# Side-chain replacements in an antibody Fv directed at a bacterial ester cyclase

The target was a bacterial ester cyclase, with the sequence: MQDDVKARNSQLIRALYEDWLSHGRFEELQDSIADDYVGPNGEKGAAGFATTMNGLRSAFPDIRFQVEDLIAEPDKVAVRWRWQAIHAGEFRGLEASHRRVENTGIAIYHLRHGKIVRSWLETDRLGALQQIGALPAGVGASPPRSN

The starting Fv, numbered sequentially along each chain, was: VH: QVQLVQSGAEVKKPGASVKVSCKASGYGFTDHAISWVRQAPGQGLEWMGVIWSSGGTKYAQKLQGRVTMTTDTSTSTAYMELRSLRSDDTAVYYCARQLQIEMDVWGQGTTVTVSS VL: DIQMTQSPSSLSASVGDRVTITCRASEDIVLLLSWYQQKPGKAPKLLIYAAYYLQTGVPSRFSGSGSGTDFTLTISSLQPEDFATYYCQQLGGLITFGQGTKLEIK

This is the structural model for those sequences.
């Protein structure tokens, strides 16, 4: 039934965030990512997905995700999440700041036969950069000067 | 006032090495990174690499293996060494203080000429 | 590596003109973009950082806009001393500069 497919898709996406991404368990991803997967920036296959997440975890080794909302259909899942971490590694070319960071986002996944085939991501990229001190707080405010 | 003062012009032969110095004053030297940028005659700016206050470095892929950036905190001086020089390394070499994303203070530039 | 494409590569304009220079990044760089002015024989000078913020001492006729992949430097009323080459610079990994825009005053 379609309710069973929705439940399996929901469980997969929740495990993706709260198990696999939060704890670096990427070996289990290969069975859940389609060979023809395309990510938000053209990443391909399970290897492309893992490369993106390894990059995030290298900057934020203690990252932990929480799924806050999840809406499933037979062919897609929308998920609203947040995470917390310490900025302890290089991020977007920026030296580790060792500041605590919280971030939020929404992703949409398309699924086929229980495998992820496509994804889209919107996240608070500005807020993350502001929290690590890379960009000024508040759009339009005068930034603090540093010596 | 914040200043970066670089060593003088150099003339080198192909295959040699050059080491350019950049002495900082007017700020806490270990508070900010130093980037190195070069500019060949009539050309645009080319980023070479950065040395962070932690001592970590990151180099442009094109220069990997030929460039070394170091600092001496006791003298507030950054150094850039480029080895195995070629004629197309002829350029003006700049150091710049890098805050987070921007290079807000630049050295005056050091001309390096590589000719046979 | 993130590629930066500036346009135009050169332009001529008259004193008082509004001038617009664009920079496109090959990937989303949020606001991690700076603009520099370089006059012949001189080191570059920072104009704008974080896409929008004017560096101290830079005249208010300079402004920056954009986010993500498309960014613009605007000079609202061109002055004779604005003859220079302009570069954008991104930091989304390894630093790269645009190829430059040479601005000539008619």
């Amino acid at each position: 039934m379609q309710d069973d497919v929705k439940a399996r898709n929901s469980q997969l996406i929740r495990a993706l965030y709260e198990d696999w991404l939060s704890h670096g368990r990427f070996e289990e991803l290969q069975d859940s990512i389609a060979d023809d997967y395309v990510g938000p920036n053209g990443e391909k296959g399970a290897a492309g997905f893992a490369t993106t997440m390894n990059g995030l975890r290298s900057a934020f080794p203690d990252i932990r995700f929480q799924v806050e909302d999840l809406i499933a259909e037979p062919d897609k899942v929308a998920v609203r999440w947040r995470w917390q971490a310490i900025h302890a590694g290089e991020f977007r070319g920026l030296e580790a700041s060792h500041r605590r960071v919280e971030n939020t986002g929404i992703a949409i996944y398309h699924l086929r036969h229980g495998k992820i085939v496509r994804s889209w991501l919107e996240t608070d990229r500005l807020g993350a950069l502001q929290q690590i001190g890379a960009l000024p707080a508040g759009v339009g405010a005068s930034p603090p000067r540093s010596n | 006032q914040v200043q970066l003062v670089q060593s003088g012009a150099e003339v080198k032969k192909p295959g040699a090495s050059v080491k350019v110095s950049c002495k900082a004053s007017g700020y806490g030297f270990t508070d900010h990174a130093i980037s190195w940028v070069r500019q060949a005659p009539g050309q645009g700016l080319e980023w070479m690499g950065v040395i962070w206050s932690s001592g970590g470095t990151k180099y442009a892929q094109k220069l990997q293996g030929r460039v070394t950036m170091t600092t001496d905190t006791s003298t507030s001086t950054a150094y850039m060494e480029l080895r195995s020089l070629r004629s197309d390394d002829t350029a003006v070499y700049y150091c710049a203080r890098q805050l987070q994303i921007e290079m807000d203070v630049w050295g005056q530039g050091t001309t390096v000429t590589v000719s046979s | 590596d993130i590629q930066m494409t500036q346009s135009p590569s050169s332009l001529s304009a008259s004193v008082g003109d509004r001038v617009t220079i664009t920079c496109r990044a090959s990937e989303d760089i949020v606001l991690l973009l700076s603009w520099y002015q370089q006059k012949p024989g001189k080191a570059p000078k920072l104009l704008i950082y974080a896409a929008y913020y004017l560096q101290t001492g830079v005249p208010s006729r300079f402004s920056g806009s954009g986010s993500g992949t498309d960014f613009t430097l605007t000079i609202s009323s061109l002055q004779p001393e604005d003859f220079a080459t302009y570069y954008c610079q991104q930091l989304g990994g390894l630093i790269t500069f645009g190829q430059g825009t040479k601005l000539e005053i008619k």

All structures and outcomes below came from a predictive model rather than from measurement, and real binding may differ.

## The CDR-L1, CDR-L2 and CDR-H2 surfaces

In the first trial, light-chain L32Y made the binder far worse at holding the target, according to the prediction. The leucine in CDR-L1 had rested against target R92, L129 and L135, whereas the tyrosine variant could not be placed reliably. A larger ring with a polar hydroxyl may have been a poor fit for this mostly nonpolar site. The starting design remained the running best.

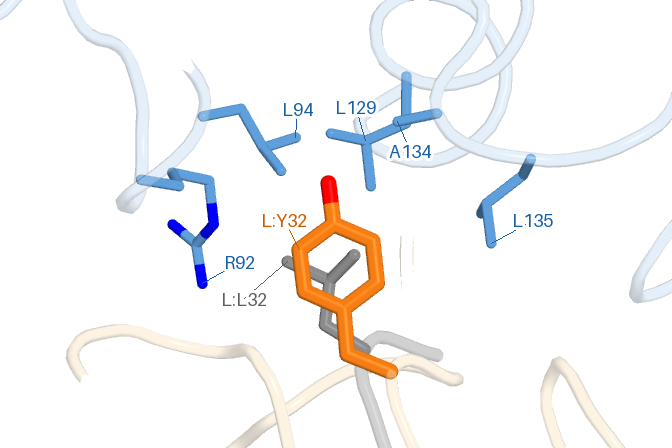
Light-chain L32Y is shown near target R92, L129 and L135, with the old side chain in gray, the new one in orange and target residues in blue. Dashes in these pictures mark polar contacts in a single prediction; the description keeps to bonds found in a majority of the models.

Following light-chain Y53V, the modelled complex showed essentially unchanged binding. The CDR-L2 tyrosine had lain against target P136 and hydrogen-bonded to the backbone of G138 and G140, while valine only grazed P136 and V139. The ring and its hydrogen bonds therefore seemed to contribute little on balance. The replacement was not kept.

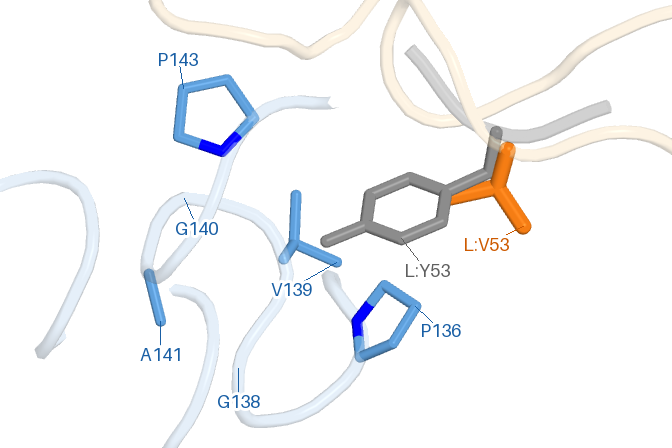
Light-chain Y53V is shown beside target P136, G138, V139 and G140.

Applied to the starting design, heavy-chain S53D was predicted to be detrimental to binding. The CDR-H2 serine had been in marginal contact with target E95, and with aspartate the binding arrangement became uncertain. Repulsion between neighbouring carboxylates was a plausible cause, and serine stayed.

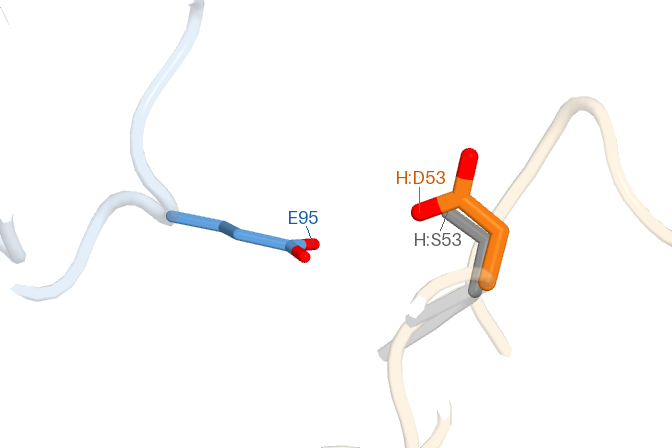
Heavy-chain S53D is shown with target E95.

Predicted binding after light-chain L31F was far worse than that of the running best. This CDR-L1 leucine had leaned on target L135, but no dependable geometry emerged for the phenylalanine variant. Because both side chains are hydrophobic, the difficulty probably lay in the size and rigidity of the ring. Leucine was retained.

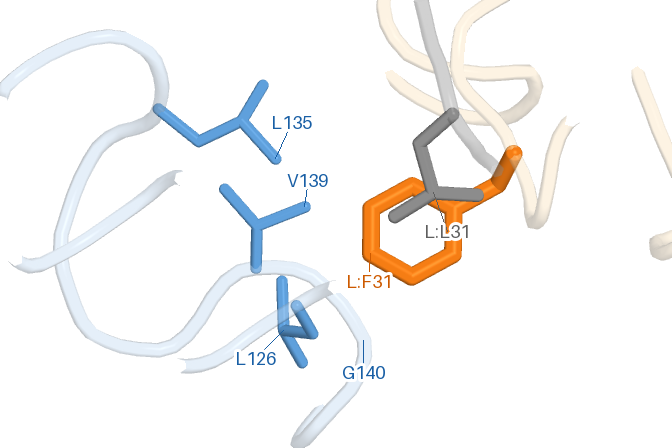
Light-chain L31F is shown among target L126, L135, V139 and G140.

## The CDR-H3 and CDR-L3 loops and their neighbours

For the heavy-chain Q100M variant, the predicted strength of binding grew. Methionine occupied the same place in CDR-H3 as glutamine, against target G133 and A134, and heavy-chain S53 gained a hydrogen bond to target E95. A flexible, nonpolar side chain probably suited this small hydrophobic surface better than an amide, which is costly to strip of water. The variant became the running best.

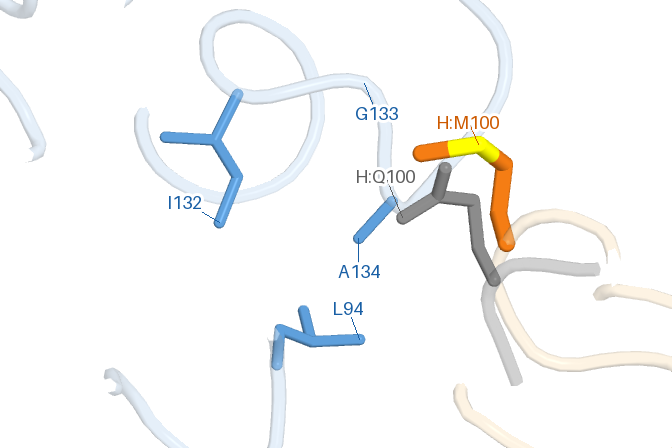
Heavy-chain Q100M is shown near target L94, I132, G133 and A134.

According to the prediction, light-chain G92D made the binder better at holding the target. The CDR-L3 glycine had only brushed target R92, whereas aspartate formed salt bridges with both R92 and R125. Light-chain D28 exchanged its salt bridge with R125 for a backbone hydrogen bond to the same residue. Light-chain L91 gained contact with target G93, and light-chain G93 formed a main-chain hydrogen bond with the backbone of target R92. A carboxylate within reach of both arginines appeared to satisfy their charge and settle the surrounding loop, and it was carried forward.

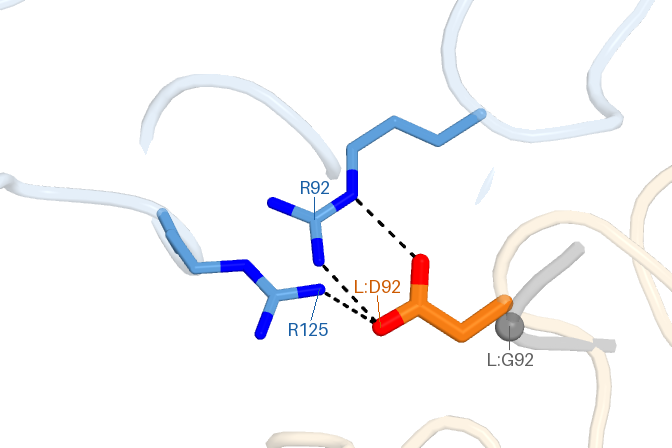
Light-chain G92D is shown with target R92 and R125.

Following heavy-chain W52F + I101V, the modelled complex showed improved binding. In CDR-H2, phenylalanine lay against target E90 and E95, as tryptophan had. In CDR-H3, isoleucine had pressed on target A134, while valine made only light contact with L94 and A134. The smaller side chains may have fitted more easily, but the contacts offered no clear explanation, and neither replacement could be credited alone. Both entered the running best.

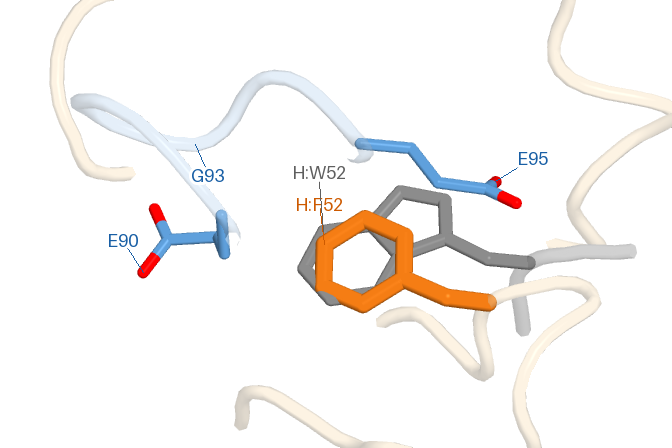
Heavy-chain W52F is shown beside target E90, G93 and E95.

Applied to this binder, heavy-chain E102K was predicted to be detrimental to binding. Neither side chain at this CDR-H3 position made lasting contact with the target, and the only change noted was a new contact between heavy-chain F52 and target G93. The contacts thus left the result unexplained, although the charge reversal might have acted at a distance or altered the loop. Glutamate was kept.

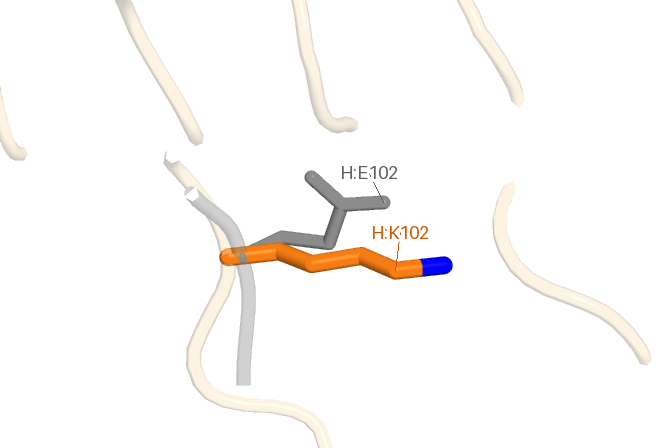
Heavy-chain E102K is shown, with no target residue close enough to be drawn.

Computed binding after light-chain Y53N + D92G was far worse than that of the running best. The tyrosine, by then resting on target P136 and V139, gave way to an asparagine that skimmed P136, A141 and S142. Restoring glycine removed the salt bridges from position 92 to target R92 and R125, and the backbone hydrogen bond between light-chain G93 and target R92 also disappeared. Light-chain D28 recovered its salt bridge with R125 and light-chain Y52 met target G140, evidently without compensating. The earlier gain from G92D pointed to the lost aspartate as a likely cause, though asparagine was never tested alone. The pair was discarded.

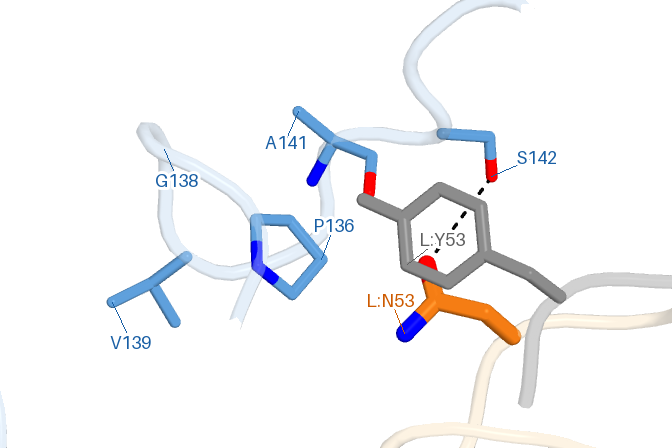
Light-chain Y53N is shown near target P136, A141 and S142.

## Contacts with the target loops around E95 and P136

For the heavy-chain S53T variant, the predicted strength of binding persisted at about the same level. Serine by this stage hydrogen-bonded to target E95 through both its backbone and its side chain. Threonine preserved these bonds and added some van der Waals contact with E95. The hydroxyl seemed to be the useful feature, with the methyl group merely tolerated, and the running best kept serine.

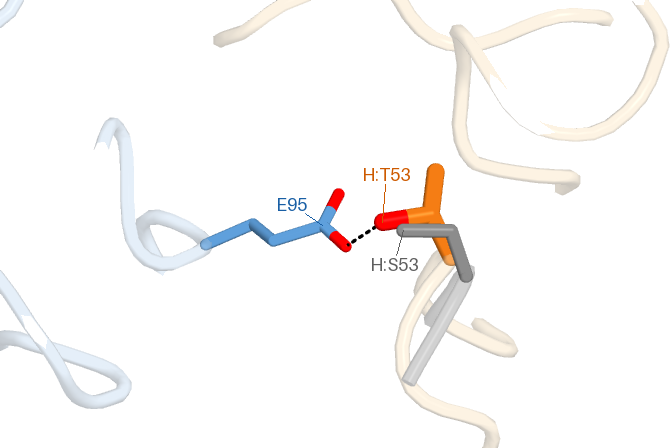
Heavy-chain S53T is shown with target E95.

According to the prediction, light-chain A50I left the binder worse at holding the target. The CDR-L2 alanine had sat against target P136, and isoleucine reached L135 as well, but light-chain V30 lost its contact with target L126. The branched side chain may have wedged the surfaces apart, gaining contact in one place at the expense of another. Alanine remained.

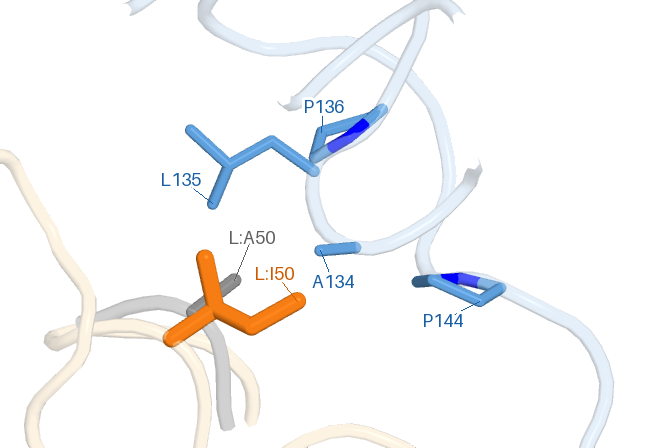
Light-chain A50I is shown beside target A134, L135 and P136.

Following light-chain L91F, the modelled complex showed severely impaired binding. The CDR-L3 leucine had covered target G93 and L94, and phenylalanine extended this contact to R92, while light-chain Y53 gained contact with target S142. However, light-chain D92 lost its salt bridges with target R92 and R125. The ring probably disturbed the geometry of the adjacent charge pairing, which seemed to matter more than the added surface. The replacement was rejected.

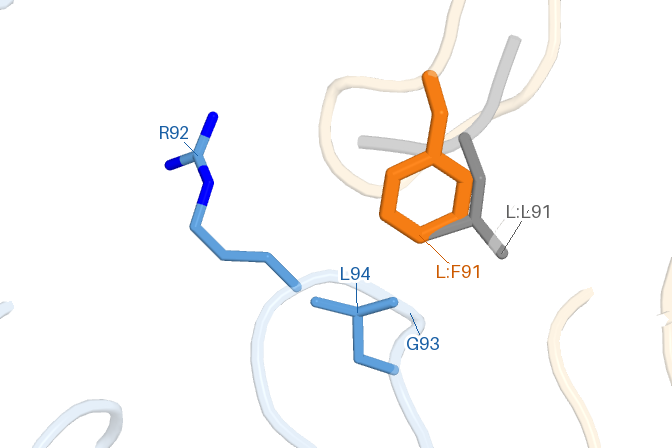
Light-chain L91F is shown against target R92, G93 and L94.

Applied to the running best, heavy-chain F52I was predicted to be detrimental to binding. Phenylalanine had spanned target E90 and E95, but isoleucine reached only E95, and heavy-chain S53 lost its backbone hydrogen bond to that glutamate. Since tryptophan had also touched both residues, a flat aromatic face appeared better able to bridge them than a branched aliphatic group. Phenylalanine was retained.

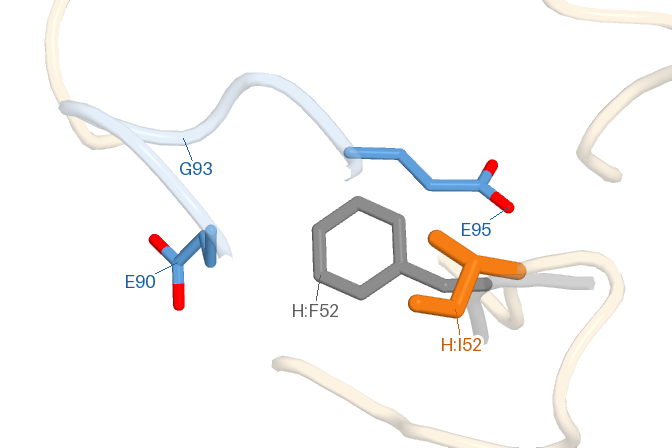
Heavy-chain F52I is shown with target E90, G93 and E95.

## Positions bordering target P136, E95 and R125

Predicted binding after light-chain Y53I was on par with that of the running best. Isoleucine kept only a faint contact with target P136, where tyrosine had lain against both P136 and V139. Together with the valine variant, this suggested that the position did not require an aromatic ring. Tyrosine nevertheless stayed.

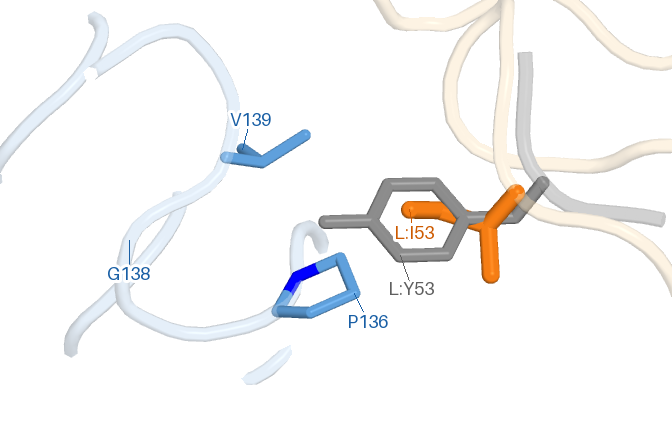
Light-chain Y53I is shown near target P136, G138 and V139.

For the heavy-chain A33S variant, the computed strength of binding held roughly steady. The CDR-H1 alanine had been just within reach of target E95, and serine donated a hydrogen bond to it. With E95 already engaged by heavy-chain S53, a further bond may have done no more than replace one to water. The replacement was not adopted.

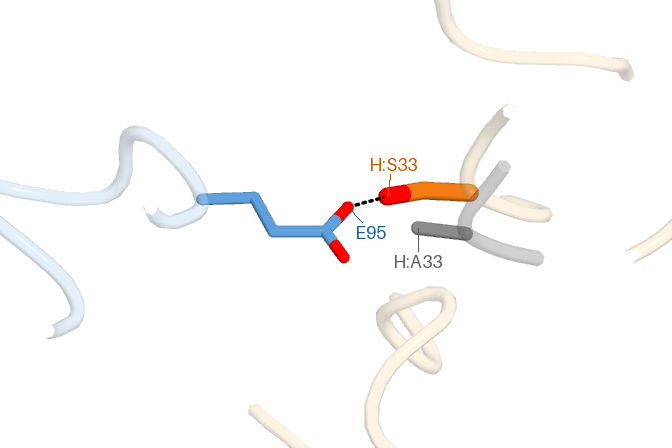
Heavy-chain A33S is shown with target E95.

According to the prediction, heavy-chain S53G + light-chain I29M made the binder worse at holding the target. Glycine kept the backbone hydrogen bond to target E95 but lacked serine's side-chain bond. In CDR-L1, isoleucine had grazed target R125, whereas methionine made no consistent contact. Target R125 also lost its hydrogen bond to the backbone of light-chain D28 and its salt bridge with light-chain D92. Either replacement could have been responsible, and neither was kept.

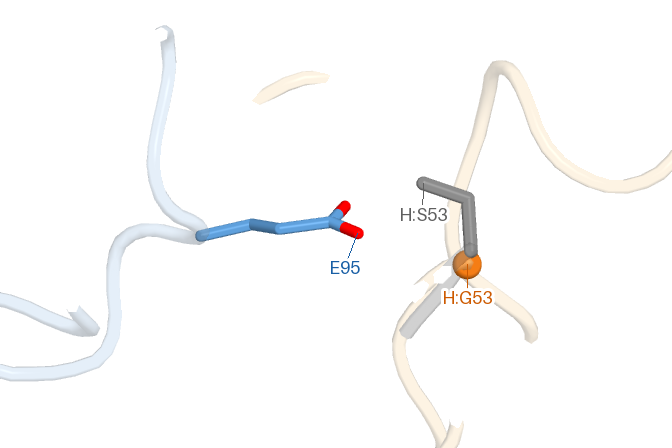
Heavy-chain S53G is shown with target E95.

Following heavy-chain F52I + light-chain I29V, the modelled complex showed severely impaired binding. As before, isoleucine at heavy-chain 52 missed target E90, and heavy-chain S53 lost its backbone bond to target E95. Valine gave up the marginal contact of light-chain I29 with target R125, and the backbone bond from light-chain D28 to R125 was lost. New contacts of light-chain L32 with target A134 and of light-chain Y52 with target V139 did not offset these losses. Because F52I alone had cost less, I29V probably added to the decline, perhaps by changing how CDR-L1 was supported. The running best was unchanged.

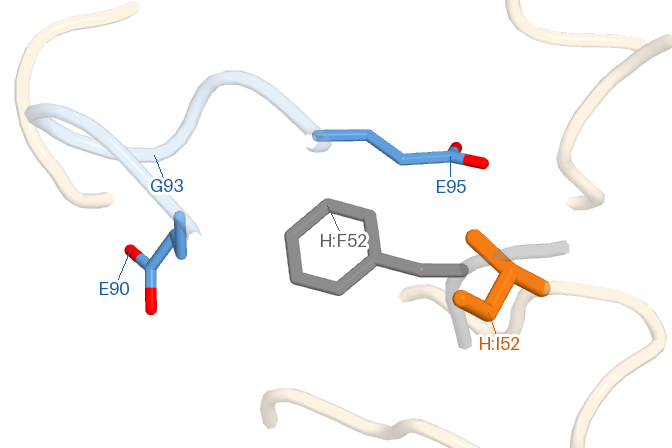
Heavy-chain F52I is shown alongside target E90, G93 and E95.

## The interface as a whole

The best design overall carried heavy-chain W52F + Q100M + I101V and light-chain G92D. It was predicted to bind far better than the starting design, with moderate confidence in the modelled interface.

Its sequence was: VH: QVQLVQSGAEVKKPGASVKVSCKASGYGFTDHAISWVRQAPGQGLEWMGVIFSSGGTKYAQKLQGRVTMTTDTSTSTAYMELRSLRSDDTAVYYCARQLMVEMDVWGQGTTVTVSS VL: DIQMTQSPSSLSASVGDRVTITCRASEDIVLLLSWYQQKPGKAPKLLIYAAYYLQTGVPSRFSGSGSGTDFTLTISSLQPEDFATYYCQQLDGLITFGQGTKLEIK

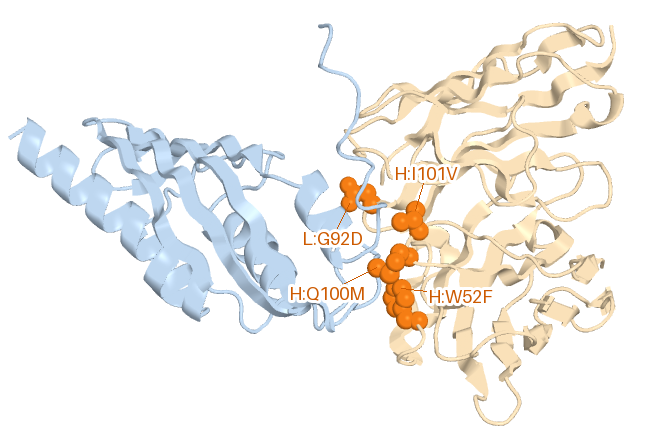
The whole final complex is shown with the target in pale blue, the binder in pale orange and the side chains that differ from the start as orange spheres.

The predictions favored an acidic side chain at light-chain 92, paired with target R92 and R125 and flanked by backbone hydrogen bonds from light-chain D28 and G93. Against the target's nonpolar surface, they favored aliphatic residues of moderate size: leucine at light-chain 31 and 32 facing L135 and L129, leucine at light-chain 91 facing G93 and L94, and methionine at heavy-chain 100 facing L94 and A134. Light-chain V30, never varied, covered target R125, L126 and L129.

At target E90 and E95, the preferred arrangement was an aromatic ring at heavy-chain 52 and a small hydroxyl-bearing residue at heavy-chain 53, alongside the unvaried salt bridge from heavy-chain K58 to E90. Light-chain 53 was more permissive, accepting tyrosine, valine or isoleucine.

The predictions disfavored aromatic rings at light-chain 31, 32 and 91, added bulk at light-chain 50, isoleucine at heavy-chain 52, an acid at heavy-chain 53 and lysine at heavy-chain 102. More tentatively, they argued for leaving light-chain I29 in place. Additional contact was no guarantee of better predicted binding, particularly when it came at the cost of the pairing with the target's arginines.